A phenylalanine sits in a loop just ahead of a helix in this target, a bacterial polymerase beta nucleotidyltransferase domain-containing protein. With nearby valines, its ring forms a greasy patch bordered by charged side chains. The binder was a nanobody. All structures and outcomes here were predicted, and none was measured.

Target: MNTLSASKREKITTILTKVLNSEEGVTFAYLYGSFVTDNFFRDIDIFIYTSEDKDFFVYPVNVKEKLFDAVAKSGIDTFVVDSFDVRIINDDPYDIMIDILREGRLIVDKEPDIRKDYIERISDEYRVNYFILDEAYGEDR

Starting nanobody: EVQLVESGGGLVQAGESLRLSCAASGSLSSNAVMGWYRQPPGKQREGVAAISSTGVTVYAESVKGRFAISKANAKNTVYLQMNSLRPEDTAVYYCKVTQDGDDYWGQGTQVTVSS

Structure prediction before any mutation:
Amino acid sequence: MNTLSASKREKITTILTKVLNSEEGVTFAYLYGSFVTDNFFRDIDIFIYTSEDKDFFVYPVNVKEKLFDAVAKSGIDTFVVDSFDVRIINDDPYDIMIDILREGRLIVDKEPDIRKDYIERISDEYRVNYFILDEAYGEDR
Amino acid sequence: EVQLVESGGGLVQAGESLRLSCAASGSLSSNAVMGWYRQPPGKQREGVAAISSTGVTVYAESVKGRFAISKANAKNTVYLQMNSLRPEDTAVYYCKVTQDGDDYWGQGTQVTVSS
Repeated sequence: MNTLSASKREKITTILTKVLNSEEGVTFAYLYGSFVTDNFFRDIDIFIYTSEDKDFFVYPVNVKEKLFDAVAKSGIDTFVVDSFDVRIINDDPYDIMIDILREGRLIVDKEPDIRKDYIERISDEYRVNYFILDEAYGEDR
Repeated sequence: EVQLVESGGGLVQAGESLRLSCAASGSLSSNAVMGWYRQPPGKQREGVAAISSTGVTVYAESVKGRFAISKANAKNTVYLQMNSLRPEDTAVYYCKVTQDGDDYWGQGTQVTVSS
């Protein structure tokens, strides 16, 4: 369990943002989870939409390593490599992603039109699955 | 060019353990990422675990806490320790090396977990 000031978390977020923006394979990225919302956290959860030419299983390994190295080089030694939980979200289902898109912190947005299309797909899947529950109260387009 | 040879598969009971090995030969890069993929019967191949040249790991969510990937750099060998095996872990397990933009695959080893 880690506890860090808001100031130090913002420093870390700036470092993560710089690294992820320099990654050619990162199209957009969100932070979510206890690092963003809580006084205590175990891991930093990073959600990445990547270009289709990346192996979704291997690419997170490369990204973790770069994030760890950059944070460590900045003088922050609280973490190990596995403190950075990198997840590729290209094919994730709506039930996982709706909360991240609504409440997560967008830190990289290189292709806003691609992100918009992703949000629309997730939103449409969500609406379809809740159509019966929503019909009495109207639509949420 | 890289050749990969997997070993260690077999038939085990649910709850038991197996350790897979993958020996790499040929021109292995110092930046190679080595990993394990599996193909369950009638399903698509999926990633299981991977490890970088510096020891950075990633795991599929379904195996976290049960499987552990490791490597012996002196032998160019990667291992997959599979604990608390379940029938749904039944699959052909493939070793993969990714280096310099190229993927190299082993022939696969069968793992069968009976209930």

Numbering is sequential along each chain and follows no antibody scheme. At the start, the nanobody's Tyr37, Ala50 and Val58 surrounded that phenylalanine, Phe57. Its CDR2 loop lay along the target helix, while its Tyr37 and Lys96 held target Asp55 by a hydrogen bond and a salt bridge, respectively. Every edit was made to the working design, the best nanobody so far.

## Design 1: Three CDR2 positions

The edits were Ala50→Arg, Ser52→Phe and Thr57→Glu. Ala50 had rested on target Phe57, Ser52 had grazed target Val61 and Glu65, and Thr57 had made a backbone hydrogen bond to target Lys64. The design was predicted to bind more weakly. No reliable pose emerged, so crowding by the larger side chains is only a guess.

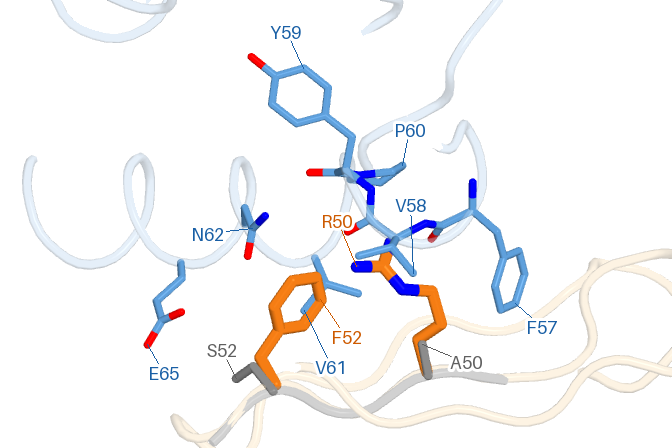
Ser52→Phe and Ala50→Arg laid onto the earlier pose, with old side chains gray, new ones orange and target residues, including Phe57, Val61 and Glu65, blue. Each close-up shows one of several predicted models, with close polar atoms joined by dashes; the description keeps to bonds found in a majority of the models.

## Design 2: Arginine at 54

Thr54→Arg replaced a CDR2 residue that hydrogen-bonded to target Glu65. This was predicted to strengthen binding, and the edit was kept. The arginine lay against Glu65 and formed salt bridges with it and target Asp69. A long, positive side chain probably suited this acidic stretch.

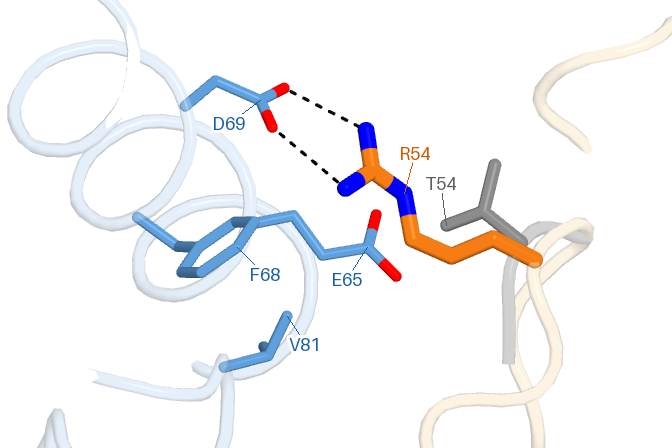
Thr54→Arg beside target Glu65, Phe68, Asp69 and Val81.

## Design 3: Positions 53, 58 and 98

Ser53→Ile and Val58→Ser in CDR2 came with Thr98→Val in CDR3. Ser53 had no stable contact, binder Val58 leaned on target Phe57 and Val61, and Thr98 brushed the target's own Val58. Predicted binding weakened.

Val98 settled against target Val58, but Ser58 hardly reached the greasy patch, and binder Arg54 lost its salt bridge to target Glu65. Those losses may have outweighed the gain.

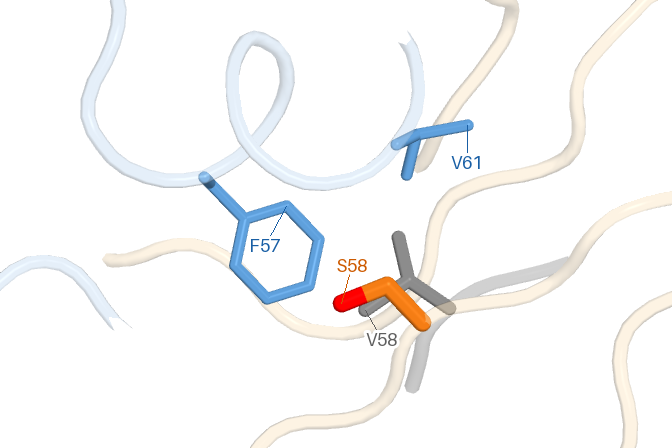
Val58→Ser opposite target Phe57 and Val61.

## Design 4: Positions 31, 53 and 57

Asn31→Asp in CDR1, with Ser53→Leu and Thr57→Ile in CDR2, changed residues that had no lasting target contact in the working design. The result was predicted to bind more tightly, and all three edits were carried forward. Asp31 gained a backbone hydrogen bond to target Asn62, while the other two stayed unengaged. That bond may have helped, though no edit was tested alone.

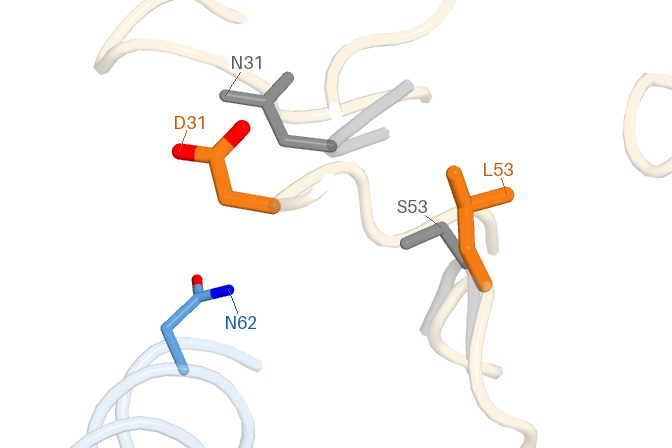
Asn31→Asp and Ser53→Leu with target Asn62.

## Design 5: Leucine, glycine and lysine

Next came Ala50→Leu, Arg54→Gly and Val56→Lys, all in CDR2. On the target, Ala50 had touched Phe57, Arg54 had paired with Glu65 and Asp69, and Val56 had nestled among Val61, Glu65 and Val81. Binding was predicted to be far weaker, and the complex could not be placed with confidence. Removing the salt bridges and putting a charge among valines were both plausible costs.

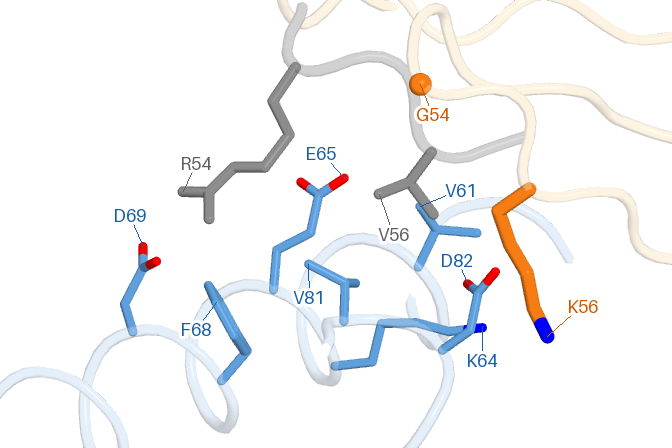
Val56→Lys and Arg54→Gly near target Val61, Glu65, Asp69 and Val81.

## Design 6: Valine, tyrosine and arginine

Asp31→Val, Arg54→Tyr and Val56→Arg altered, respectively, the binder's partners for target Asn62, for Glu65 and Asp69, and for the surface around Val61 and Val81. Together they were predicted to weaken binding.

Val31 lost touch with Asn62, although binder Leu53 picked it up. Tyr54 lay against both acids and made a backbone hydrogen bond to Glu65, but could form no salt bridge. Arg56 paired with target Asp82 while sitting near target Lys64, where like charges may have repelled.

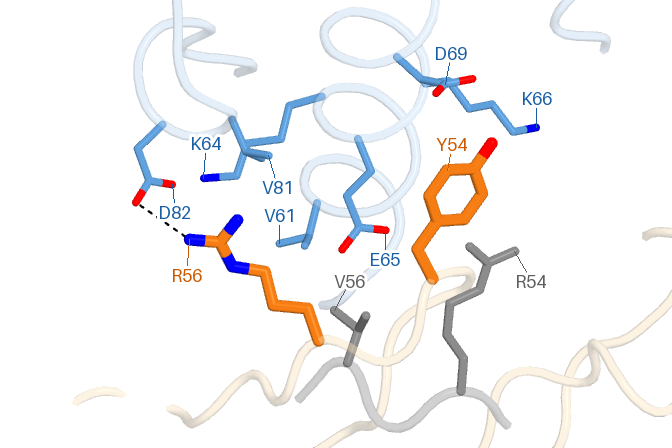
Val56→Arg and Arg54→Tyr near target Lys64, Glu65, Asp69 and Asp82, with the old binder laid onto the new pose.

## Design 7: Asparagine at 52

Ser52→Asn changed a CDR2 serine that by now hydrogen-bonded to target Glu65. Tighter binding was predicted, and this became the working design. Asn52 rested on target Val61. Elsewhere, binder Ile57 gained a backbone hydrogen bond to target Lys64, and binder Val58 and Ala60 reached target Pro60 and Phe57, respectively. The loop may have seated more closely as a whole.

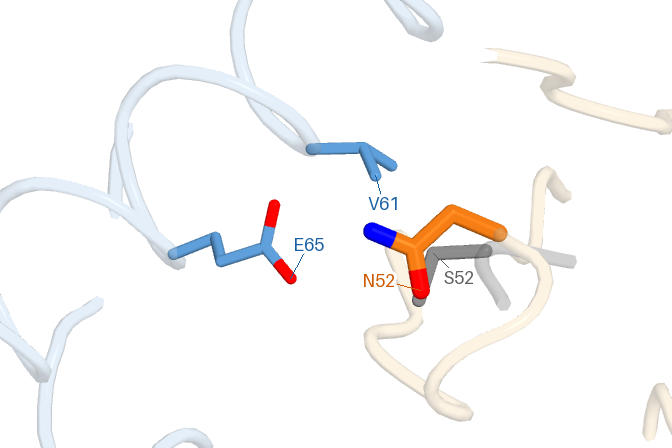
Ser52→Asn beside target Val61 and Glu65.

## Design 8: Positions 29, 57 and 58

This design combined Ser29→Ala, Ile57→Thr and Val58→Asp. Ser29, in CDR1, had no regular partner, Ile57 had its backbone bond to target Lys64, and binder Val58 covered target Phe57, Pro60 and Val61. It was predicted to bind far more weakly.

Thr57 kept the backbone bond, but Asp58 only skimmed the patch, and binder Tyr37 no longer pressed against target Asp55. An unpaired charge beside nonpolar residues may have been costly.

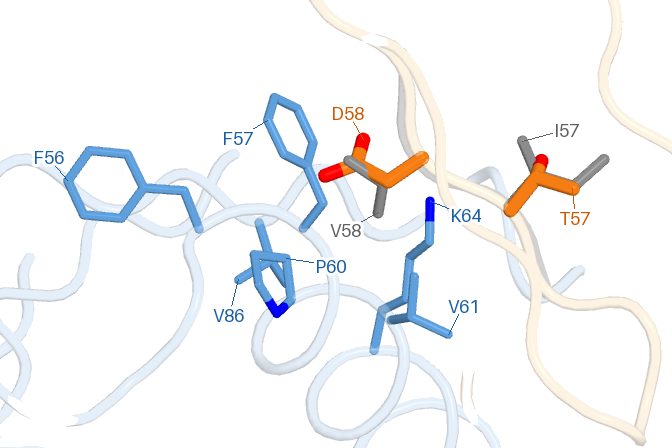
Val58→Asp and Ile57→Thr near target Phe57, Pro60, Val61 and Lys64.

## Design 9: Positions 29, 58 and 100

Ser29→Ala and Val58→Asp were joined by Asp100→Asn in CDR3. Of the old residues, only the valine had consistently touched the target, at Phe57, Pro60 and Val61. The edits were predicted to weaken binding sharply. Ala29 and Asn100 found no partners. Asp58 formed a salt bridge with target Lys64, which apparently could not make up for the lost nonpolar contact here.

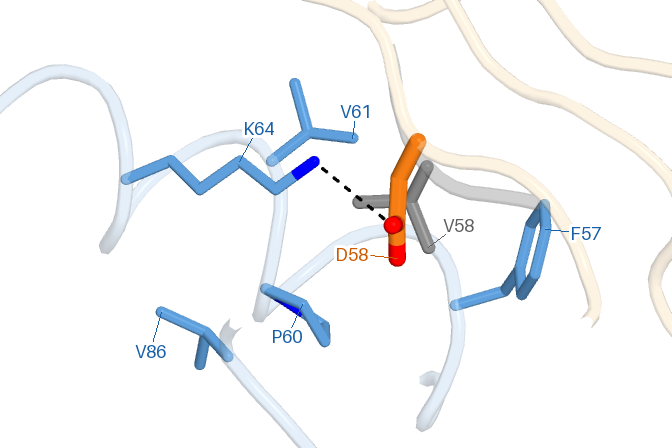
Val58→Asp with target Phe57, Pro60, Val61 and Lys64.

## Design 10: Positions 57, 98 and 100

Ile57→Thr, Thr98→Val and Asp100→Asn came together. Ile57 had the backbone bond to target Lys64, Thr98 now lay against target Val58, and Asp100 was free. Predicted binding was essentially unchanged, so the working design stood.

Thr57 preserved the bond, Val98 only grazed its neighbor, and Asn100 stayed free. Hydrogen bonds gained at target Asn62 may have balanced contacts lost around target Phe57 and Pro60.

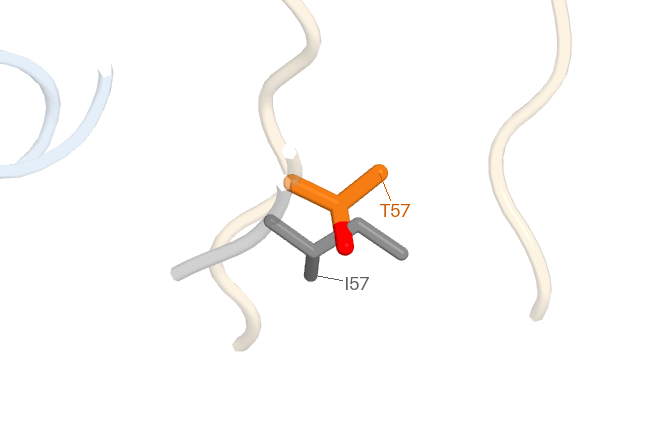
Ile57→Thr, with no target residue near enough to draw.

## Design 11: Three neighbors in CDR2

The edits were Val56→Leu, Ile57→Thr and Val58→Leu. Val56 had fitted among target Val61, Lys64, Glu65 and Val81, Ile57 had bonded to Lys64, and binder Val58 had covered the Phe57 patch. Much weaker binding was predicted, with no trustworthy pose. Leucine is greasy like valine but longer, so at least one site may have lacked room.

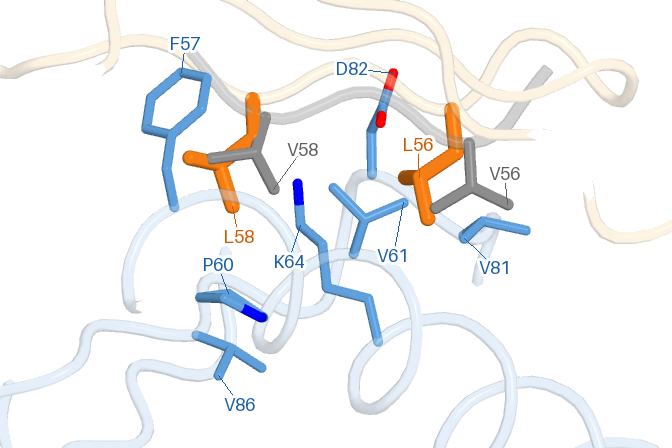
Val56→Leu and Val58→Leu near target Phe57, Val61, Lys64 and Val81.

## Design 12: Aspartate at 58

Val58→Asp was made alone, replacing the binder valine over target Phe57, Pro60 and Val61. It was predicted to weaken binding greatly. The aspartate made only glancing contact with those residues and Lys64, and binder Ala60 lost hold of Phe57. In this setting the one edit sufficed for a large loss, probably by trading nonpolar contact for a poorly satisfied charge.

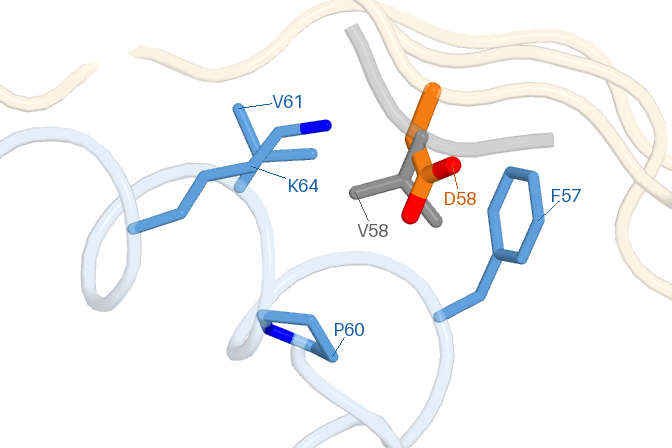
Val58→Asp opposite target Phe57, Pro60, Val61 and Lys64.

## Design 13: Leucine, valine and proline

Ala50→Leu, Asn52→Val and Val56→Pro replaced residues touching, respectively, target Phe57, Val61, and the cluster of Val61, Lys64, Glu65 and Val81. The design was predicted to bind much more weakly. Without a dependable pose, contacts could not explain why. Proline may have distorted the backbone, or leucine may have crowded Phe57.

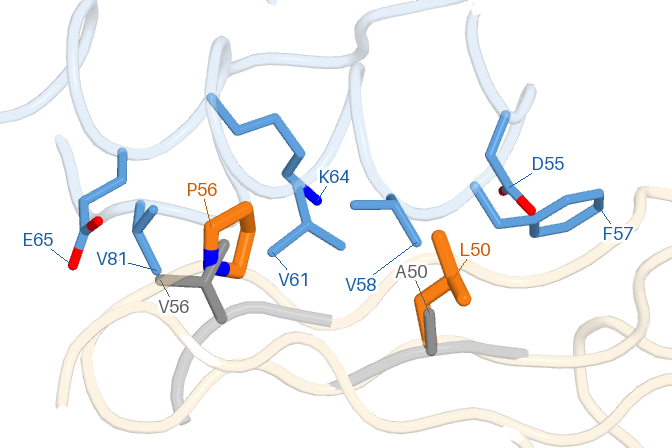
Val56→Pro and Ala50→Leu laid onto the earlier pose, near target Phe57, Val61, Lys64 and Val81.

## Design 14: Alanine at 29

Ser29→Ala removed a hydroxyl from a CDR1 residue with no persistent target contact. Predicted binding stayed about level, and the edit was not kept. The alanine was equally unengaged, which probably explains the result. A new contact between binder Glu61 and target Arg87 brought no evident benefit.

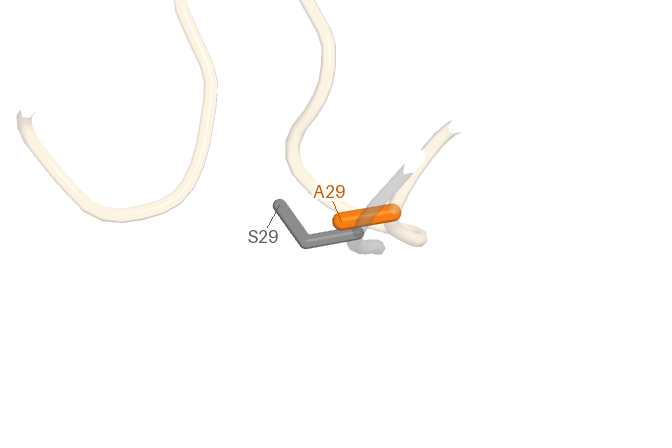
Ser29→Ala, with no target residue close enough to show.

## Design 15: Positions 57, 58 and 98

This design brought together Ile57→Thr, Val58→Asp and Thr98→Val. The old residues had supplied the backbone bond to target Lys64, the cover over the Phe57 patch and a contact with target Val58. The combination was predicted to strengthen binding and became the working design.

Thr57 kept the backbone bond, Asp58 formed a salt bridge with Lys64, and Val98 sat against target Val58. Binder Asp31 and Asn52 gained hydrogen bonds to target Asn62, while binder Ala60 left Phe57.

The salt bridge alone cannot explain this, since design 9 had it too. Asp58 had fared badly in every design lacking Val98, and Thr57 with Val98 had brought no gain in design 10. The edits seem to have depended on one another, for reasons the contacts leave unclear.

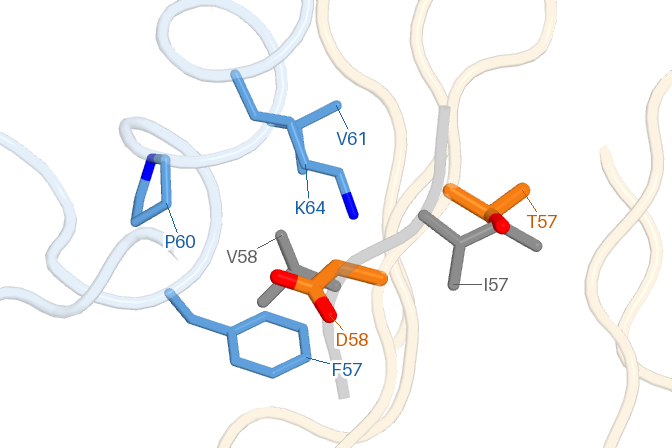
Val58→Asp and Ile57→Thr beside target Phe57, Pro60, Val61 and Lys64.

## Design 16: Leucine at 56

Val56→Leu added one carbon to the side chain lodged among target Val61, Lys64, Glu65 and Val81. The prediction was far weaker binding. Leucine lost Glu65 but kept the other neighbors, a small change for so large an effect. The site probably favored valine's compact, branched shape, consistent with the poorer designs carrying lysine, arginine or proline there.

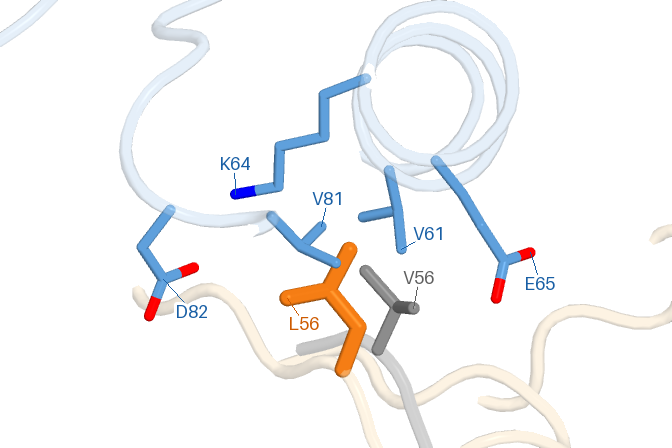
Val56→Leu among target Val61, Lys64, Glu65 and Val81.

## Design 17: Three CDR1 positions

Ser29→Ala, Asp31→Tyr and Met34→Ile were made together. Only Asp31 had engaged the target, through a backbone hydrogen bond to Asn62. The design was predicted to bind more tightly, and all three edits were kept.

Tyr31 retained the bond, while Ala29 and Ile34 had no firm target contact. The gains lay elsewhere: binder Ala50 met target Val58, binder Val98 reached target Asp55, and binder Asp100 formed a salt bridge with target Lys54. The edits may have acted indirectly, by adjusting neighboring loops.

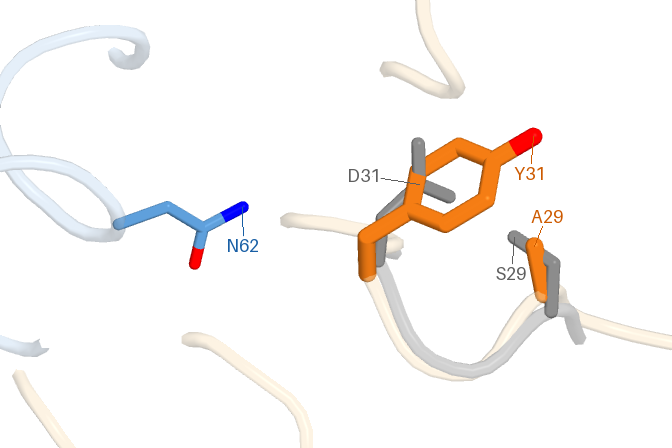
Asp31→Tyr and Ser29→Ala with target Asn62.

## Design 18: An edit in each CDR

Tyr31→His, Arg54→Tyr and Asp100→Lys changed the residue bonded to target Asn62 and those paired with target Glu65 and Lys54. They were predicted to weaken binding substantially. His31 kept the backbone bond and Tyr54 still lay against Glu65, but Lys100 found no partner, and binder Tyr37 eased off target Asp55. Losing the salt bridges was the likeliest cause.

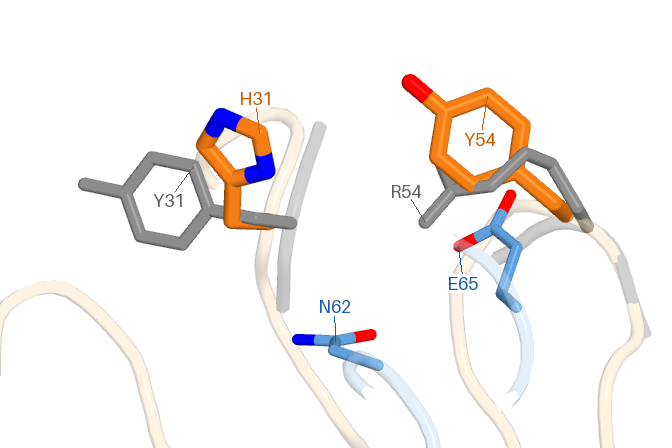
Arg54→Tyr and Tyr31→His near target Asn62 and Glu65.

## What the target wants

Design 17 was the best overall, predicted to bind far more tightly than the start and with a confidently modelled interface. It carried Ser29→Ala, Asn31→Tyr, Met34→Ile, Ser52→Asn, Ser53→Leu, Thr54→Arg, Val58→Asp and Thr98→Val, while position 57 had returned to threonine.

Final nanobody: EVQLVESGGGLVQAGESLRLSCAASGSLASYAVIGWYRQPPGKQREGVAAINLRGVTDYAESVKGRFAISKANAKNTVYLQMNSLRPEDTAVYYCKVVQDGDDYWGQGTQVTVSS

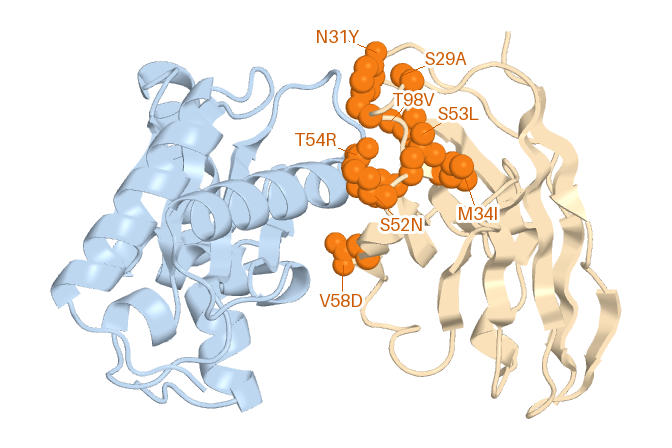
The final complex, with the target pale blue, the binder pale orange and side chains that differ from the start as orange spheres.

The predictions favored a compact nonpolar center. Binder Val33, Ala50, Val56 and Val98, with the ring of framework Tyr37, covered target Phe57, Val58, Val61 and Val81. Around it they favored complementary charges: binder Arg54, Lys96 and Asp100 opposite target Glu65, Asp55 and Lys54, respectively. Binder Asn52 added hydrogen bonds to target Asn62 and Glu65, while binder positions 31 and 57 made backbone bonds that survived different side chains.

Binder position 58 depended on context. Valine suited the Phe57 patch, and aspartate, paired with target Lys64, was favored only alongside binder Thr57 and Val98. The predictions argued most directly against replacing binder Val56, even with leucine. Bulk at position 50 and loss of Arg54 also appeared only in disfavored designs, though always in the company of other edits.